# Reading a nanobody interface with Ribokinase

The target is Ribokinase: MWVYHSSIGPLYIVPTGDGLFGFLYNGIIWEACPTPQIEADNVYCRATGCPDASNLEELPHDLSEWTYISK

The starting nanobody, numbered sequentially like the target: QWQLVESGGGLVQAGGSLRLSCTASGFTYDLISMGWYRQTAGNEREWVAFISSDGDIDYADSVKGRFTISRDNAKNTVYLQMNSLKPEDTAVYYCATDLFDLDSGLPFGFYWGQGTPVTVSS

Co-folded model of the target and the binder:
């Protein structure tokens, strides 16, 4: 999974078990995309439906700015 | 009941060191990650350091080379060794953790401790 350490806590991109990748914040999967790169792009564009993440001034530009962690 | 308990904060002169501890107790779930954030009055919390359950470690640029995070899984305790402290490190330091859902394998909740104040005098 991927994490970004924000002022409101960690933002995650996680595999959802059906070949998709979801944006997870505060225990909620807000959407899922075919690739983690597309999900990272949607986070940057404030297009996930998560109001808390959409209000952040700073978000990672693409998946390369996220940290990959094993889990 | 579960809780996060921080300790080790206090007053220290610039160039000094402190070691913060955070113990998680009463959990019926595995911890996914543990970390430290800090906050000054009137500002948003700033991420400081992170350690995953697998031992992956990351630091904010402002503390790299000065701070060291570690964890003792047997005690559910995370440590932050803060060396070469500067006045700009003055903040309330919060321990934080994600809880892991064993069925889904995903983080299901993120929790903060109550904070421990650190003051670095010049």
């Amino acid at each position: 999974m991927w994490v970004y350490h924000s002022s409101i806590g960690p933002l995650y991109i996680v595999p959802t078990g059906d070949g998709l990748f979801g944006f997870l914040y505060n225990g909620i999967i807000w959407e899922a995309c075919p690739t983690p790169q597309i999900e990272a792009d949607n986070v940057y564009c404030r297009a996930t439906g998560c109001p808390d993440a959409s209000n952040l001034e700073e978000l990672p530009h693409d998946l390369s700015e996220w940290t990959y962690i094993s889990k | 009941q579960w809780q996060l308990v921080e300790s080790g904060g206090g007053l220290v002169q610039a160039g000094g060191s402190l070691r913060l501890s955070c113990t998680a107790s009463g959990f019926t779930y595995d911890l996914i990650s543990m970390g430290w954030y800090r906050q000054t009055a009137g500002n948003e919390r700033e991420w400081v350091a992170f350690i995953s359950s697998d031992g992956d470690i990351d630091y904010a640029d402002s503390v790299k080379g000065r701070f060291t995070i570690s964890r003792d899984n047997a005690k559910n305790t995370v440590y932050l060794q803060m060396n070469s402290l500067k006045p700009e490190d003055t903040a309330v330091y919060y321990c934080a953790t994600d809880l892991f859902d064993l069925d889904s394998g995903l983080p299901f909740g993120f929790y903060w401790g109550q904070g421990t104040p650190v003051t670095v005098s010049s």

All structures and binding effects described here are predicted by computation, and none is measured in a laboratory.

## Step 1

What happens when the binder receives D56T/D98I/F100Y/G105V?

Prediction: The modelled interaction gets much weaker. Originally, D56 hydrogen-bonds to the backbone of target S70, D98 bonds to target Y12, F100 rests against target K71, and G105 only grazes the surface. Isoleucine cannot keep the Y12 bond, which may contribute, but the variant has no reliable placement to inspect.

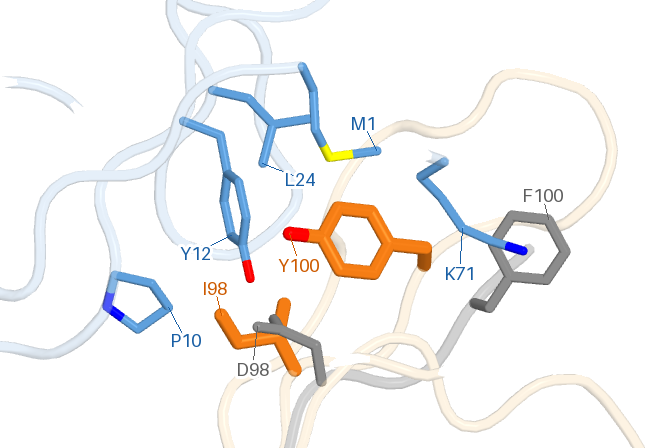
D98I/F100Y is overlaid on the earlier pose near target Y12 and K71, with old side chains gray, new ones orange and target residues blue. Only one of the repeated predictions is pictured each time, with dashes for its possible hydrogen bonds; the text goes by what most predictions agree on, which may be fewer bonds.

## Step 2

How does the starting design respond to F50L/D54N/F100Q/F110N?

Prediction: It becomes far inferior by the score, and its new contacts are uncertain. D54 hardly reaches the target, but the three phenylalanines cover target H5 and I69 (F50), K71 (F100), and G9 and P10 (F110). Removing three rings at once probably sacrifices too much packing.

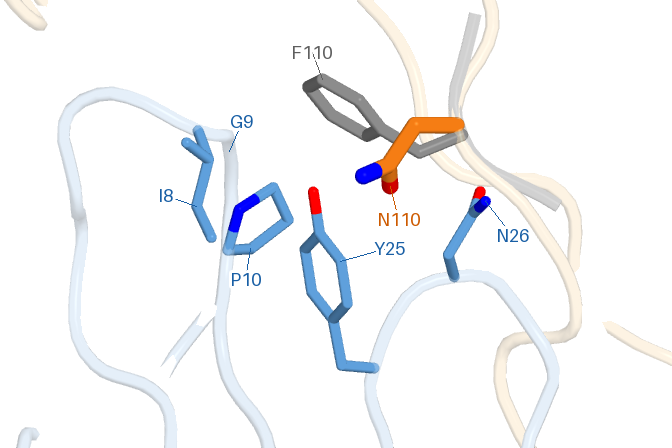
Binder F110N appears beside target G9, P10 and N26.

## Step 3

What follows from D98V/F100W/P107F/F110E, all in the binder's CDR3 loop?

Prediction: A much weaker modelled interaction follows, with no dependable pose. Valine cannot copy D98's hydrogen bond to target Y12, phenylalanine adds bulk where P107 meets target Y12 and L24, and glutamate puts charge where F110 covers target G9 and P10. Any of these could be costly.

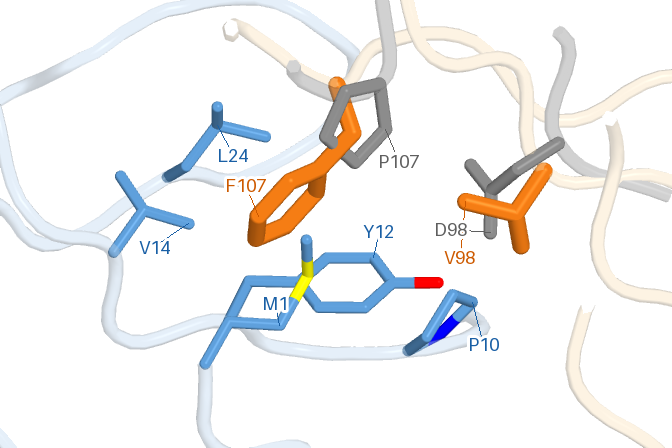
P107F/D98V is laid onto the earlier pose beside target Y12 and L24.

## Step 4

Where does D56Y/D58T/P107V/F108T stand against the start?

Prediction: It is inferior by the score. The replacements affect D56's hydrogen bond to target S70, D58's to target T67, and P107's packing on target Y12 and L24, while F108 only brushes target G27. The variant cannot be placed confidently, so the cause stays open.

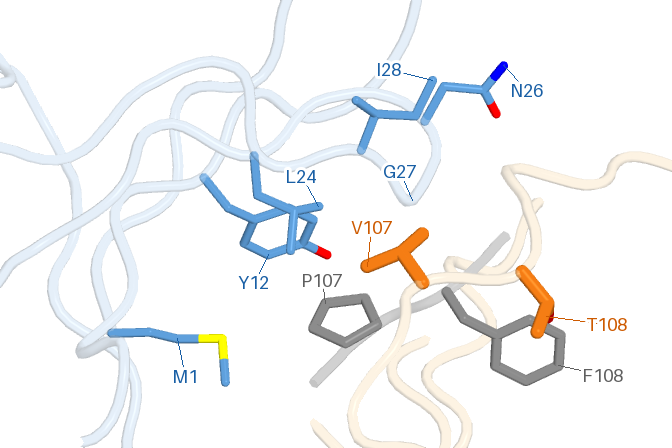
P107V/F108T is superimposed on the earlier pose near target Y12, L24 and G27.

## Step 5

What should we expect of D56L/D98W/F100V/G109Y?

Prediction: The modelled interaction weakens greatly, leaving the pose unresolved. The aspartates that bond to target S70 and Y12 become hydrophobic, and the ring against target K71 shrinks to valine. These changes seem likelier causes than replacing G109, which has no steady contact.

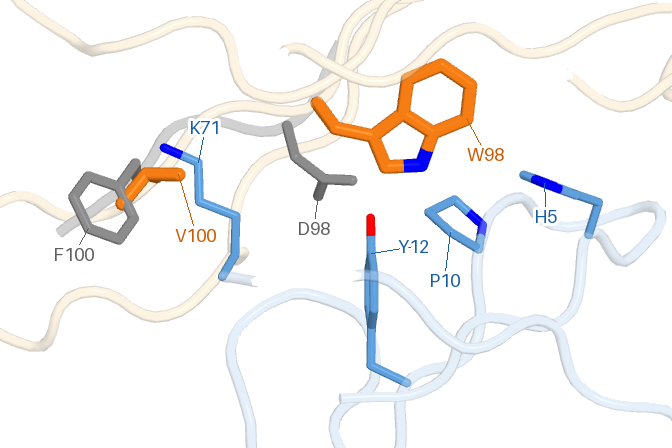
Binder D98W/F100V is drawn with target P10, Y12 and K71.

## Step 6

Which way does F50Q/S53E/D56L/F110R move the design?

Prediction: By the score, it is far inferior. Polar groups replace the rings on target H5, I69, G9 and P10, leucine cannot bond to target S70 as D56 does, and the peripheral S53 gains a charge. Lost packing is a plausible explanation, though no trustworthy pose confirms it.

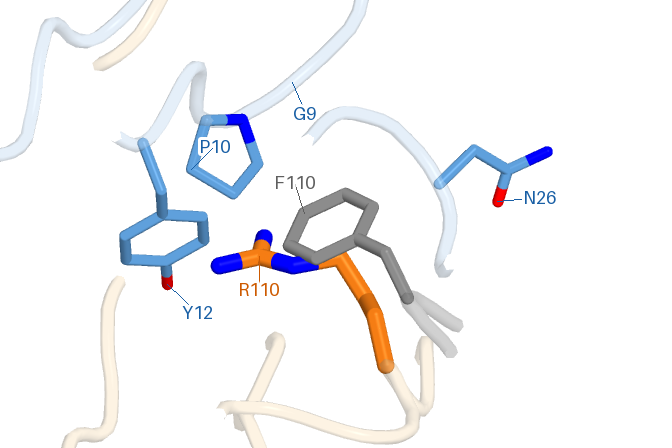
Binder F110R is shown near target G9, P10 and Y12.

## Step 7

What does F100W do on its own?

Prediction: The modelled interaction is essentially unchanged. Tryptophan keeps phenylalanine's contact with target K71, and its larger ring also reaches target M1. That extra contact brings no clear benefit here, so the starting sequence remains the working design.

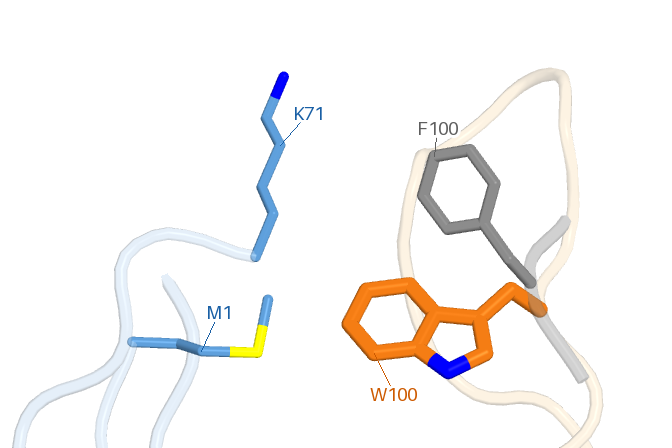
Binder F100W is shown with target M1 and K71.

## Step 8

And what about I32F/S33L/F100W/G109E?

Prediction: This variant is superior by the score and becomes the working design. In CDR1, neither I32 nor S33 holds a steady contact. Now F32 packs against target M1, I69 and K71, and L33 against target Y12. W100 again spans target M1 and K71, while E109 has no steady partner.

Elsewhere, binder D54 gains a salt bridge to target K71, D56 packs against target I69, and F108 forms a backbone hydrogen bond with target G27. Since F100W alone is neutral, the new hydrophobic surface in CDR1 is an attractive explanation, but the four replacements are only judged together.

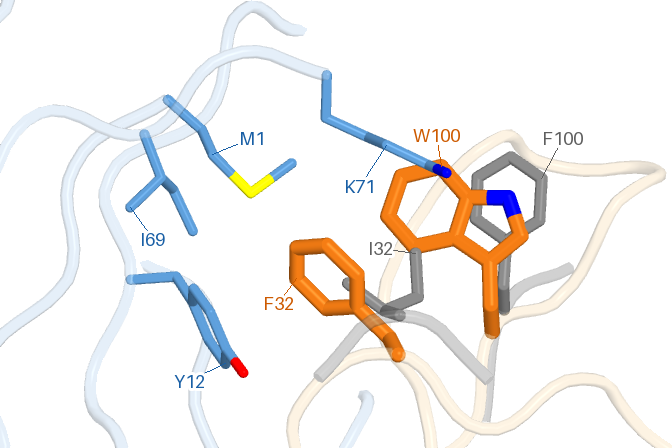
Binder F100W/I32F appears among target M1, Y12, I69 and K71.

## Step 9

How does this working design take D56S/D98S/P107H/F108Y?

Prediction: Its modelled interaction gets far weaker, with no clear docking position. Serines may be too short to replace D56 against target I69 and D98 against target Y12. Histidine also changes the shape and polarity of P107's contact with target Y12 and L24. F108 bonds through its backbone, which tyrosine could in principle still do.

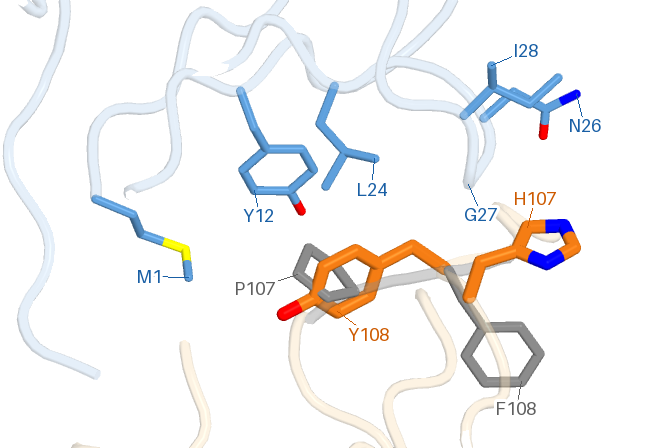
F108Y/P107H is overlaid on the earlier pose by target Y12, L24 and G27.

## Step 10

What comes of F32H/F50P/D54Y/D56N?

Prediction: The result is greatly inferior by the score. Binder F32, F50 and D56 all touch target I69, and all change together. Tyrosine cannot preserve D54's salt bridge to target K71, and proline may distort the strand at position 50, although the variant's geometry is too uncertain to tell.

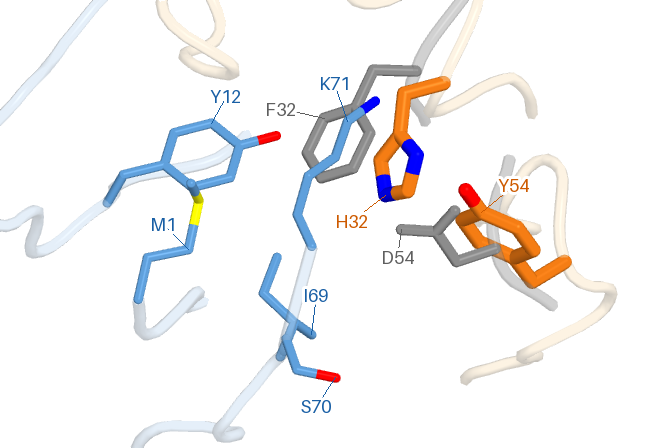
Binder F32H/D54Y is drawn near target M1, I69 and K71.

## Step 11

What is the effect of F108T alone?

Prediction: The modelled interaction gets stronger, and T108 joins the working design. The backbone bond from F108 to target G27 disappears, and threonine only skims target N26 and G27. Meanwhile, binder F110 gains a backbone hydrogen bond to target N26, and F32 gains packing on target Y12 as D98 loses it.

Perhaps the smaller side chain lets its neighbours settle more favorably. The same replacement is part of step 4, a reminder that a group's outcome does not judge each member.

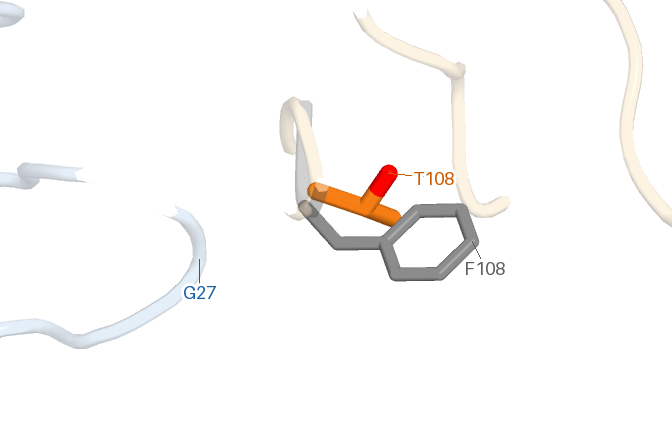
Binder F108T is shown beside target G27.

## Step 12

How does F32R/L33I/P107L/T108V compare?

Prediction: It is far inferior by the score and cannot be positioned reliably. F32 now touches target M1, Y12, I69 and K71, so arginine would bring positive charge beside a lysine. Binder L33 and P107 also lean on target Y12, and reshaping them may disturb the same cluster. T108 has little contact to lose.

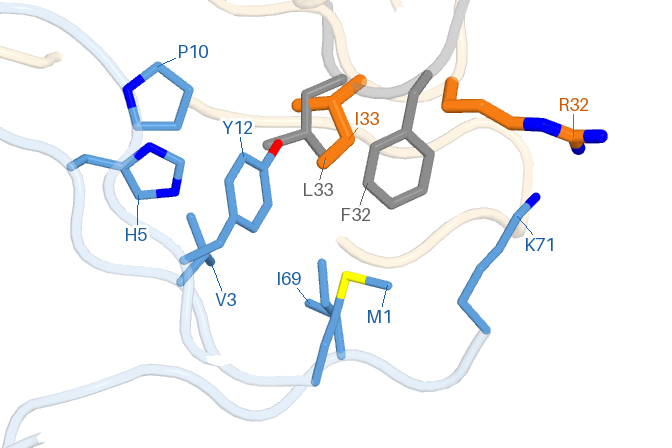
F32R/L33I is laid onto the earlier pose near target M1, Y12, I69 and K71.

## Step 13

What does the single replacement L33W bring?

Prediction: It brings a much weaker modelled interaction. Leucine packs against target Y12, whereas tryptophan hydrogen-bonds to it and touches target P10. However, binder F110 loses its backbone bond to target N26, and W112 loses contact with target G9. The large ring apparently makes its own contacts at the expense of the wider fit.

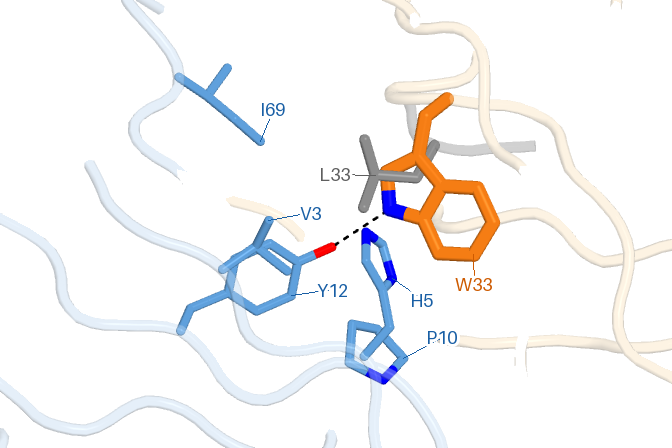
Binder L33W appears with target H5, P10 and Y12.

## Step 14

Where does F50R/S53E/D98E/L106G lead?

Prediction: The variant is inferior by a wide margin in the score, with no settled pose. Glycine removes L106's side chain from target V14 and L24, and arginine replaces the ring on target H5 and I69. The longer glutamates may also misalign the hydrogen bonds from S53 to target K71 and from D98 to target Y12.

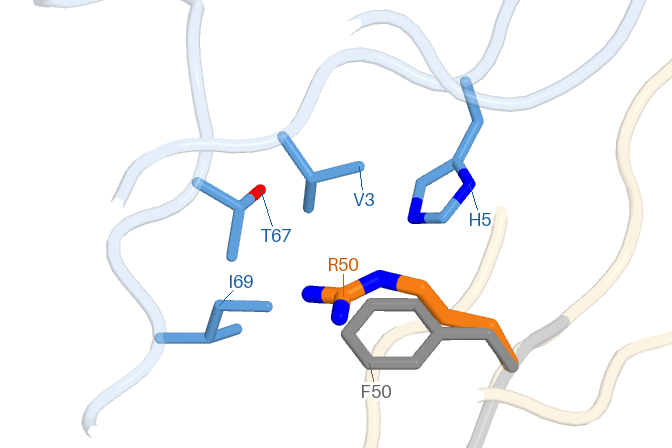
F50R is superimposed on the earlier pose beside target H5, T67 and I69.

## Step 15

What happens with L31P/I57T/L99I/L106F?

Prediction: The modelled interaction strengthens, and all four replacements enter the working design. F106 keeps leucine's contacts with target V14 and L24 and extends to target I29, a hydrophobic patch suited to a broad ring. Binder D56 gains hydrogen bonds to target S70, while D54 loses its salt bridge to target K71.

Binder positions 31, 57 and 99 have no steady target contact before or after. F106 therefore offers the most direct explanation, though the others could help by shaping the loops.

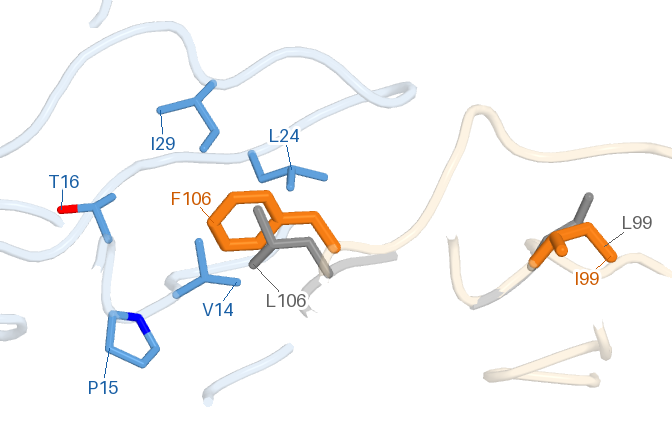
Binder L106F/L99I is shown with target V14, L24 and I29.

## Step 16

How does S53T/D98N/F106L/E109Y fare?

Prediction: By the score it is much inferior, and its contacts cannot be assigned. Leucine returns in place of the ring that reaches target I29, and asparagine removes the charge from D98's bond to target Y12. E109, now resting on target N26, and the marginal S53 change too, so no single cause emerges.

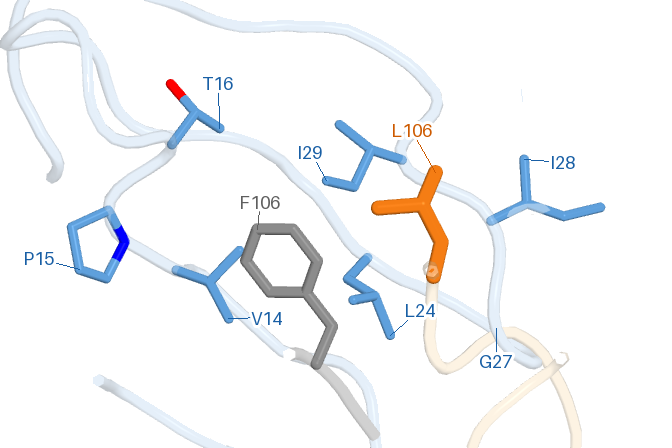
F106L is overlaid on the earlier pose near target V14, L24 and I29.

## Step 17

What does W100Q do by itself?

Prediction: The modelled interaction weakens sharply. Tryptophan lies against target M1 and K71, whereas glutamine scarcely reaches K71. Binder F50 and D56 also lose target I69, and D56 loses its bond to the target S70 backbone. A flat ring suits the nonpolar stretches of methionine and lysine, and it may help hold CDR2 in place too.

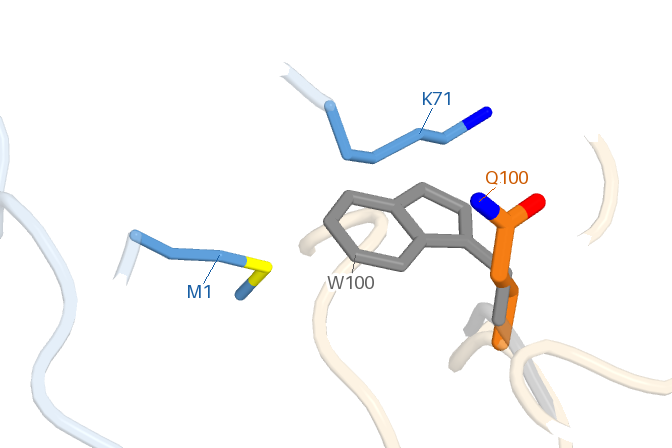
Binder W100Q is drawn beside target M1 and K71.

## Step 18

What results from L33W/D56A/W100Y/F110A?

Prediction: This design is far inferior by the score and lacks a credible pose. The alanines remove the carboxylate that bonds to target S70 and the ring over target G9 and P10, and tyrosine offers target M1 and K71 less surface. L33W, costly alone in step 13, probably adds to the loss.

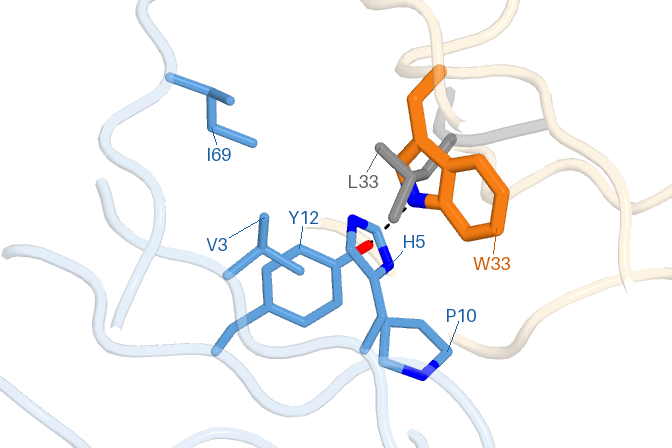
Binder L33W is pictured among target H5, P10, Y12 and I69.

## Step 19

How does D56Y behave on its own?

Prediction: The modelled interaction becomes much weaker, so the working design stands. Aspartate packs against target I69 and hydrogen-bonds to both the backbone and side chain of target S70. Tyrosine keeps no steady contact, and binder W112 also loses target G9. This site seems to suit a compact hydrogen-bond acceptor.

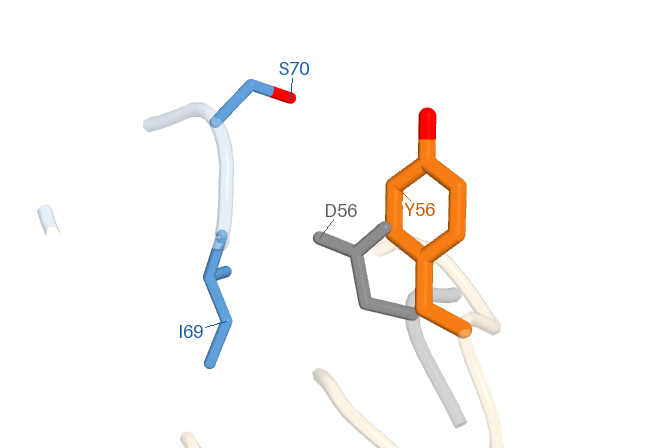
Binder D56Y is shown next to target I69 and S70.

## What this target wants from a binder

The best design comes from step 15, carries L31P/I32F/S33L/I57T/L99I/F100W/L106F/F108T/G109E, and is far superior to the start by the score, with a confidently predicted interface.

Its sequence: QWQLVESGGGLVQAGGSLRLSCTASGFTYDPFLMGWYRQTAGNEREWVAFISSDGDTDYADSVKGRFTISRDNAKNTVYLQMNSLKPEDTAVYYCATDIWDLDSGFPTEFYWGQGTPVTVSS

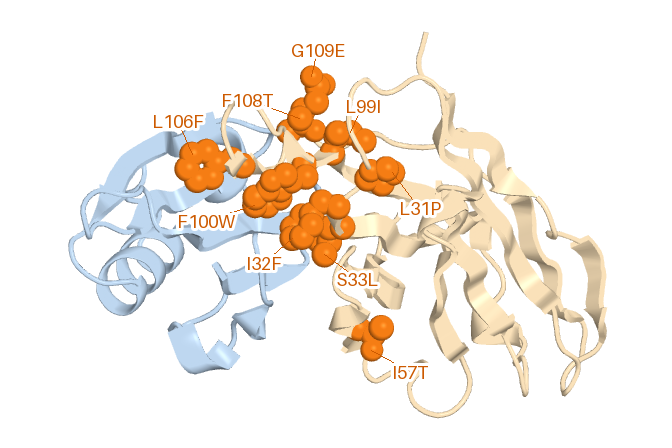
The whole final complex shows the target in pale blue, the binder in pale orange, and side chains that differ from the start as orange spheres.

The predictions favor aromatic packing on several patches. Binder F32 and W100 share target M1 and K71, F50 covers target H5 and I69, F106 covers target V14, L24 and I29, and F110 lies over target G9 and P10. Smaller nonpolar residues, L33 and P107, fit around target Y12. Binder framework residues Y37, E44, W47 and W112 add support along target H5 to G9.

They also favor short hydrogen-bond acceptors, with D56 facing target S70 and D98 facing target Y12, and they prefer threonine to phenylalanine at binder position 108.

The clearest things to avoid, each modelled alone, are tryptophan at binder position 33, tyrosine at 56 and glutamine at 100. Polar or charged replacements of F32, F50 and F110, and changes to D98 or P107, also look unfavorable, though that evidence comes only from combinations.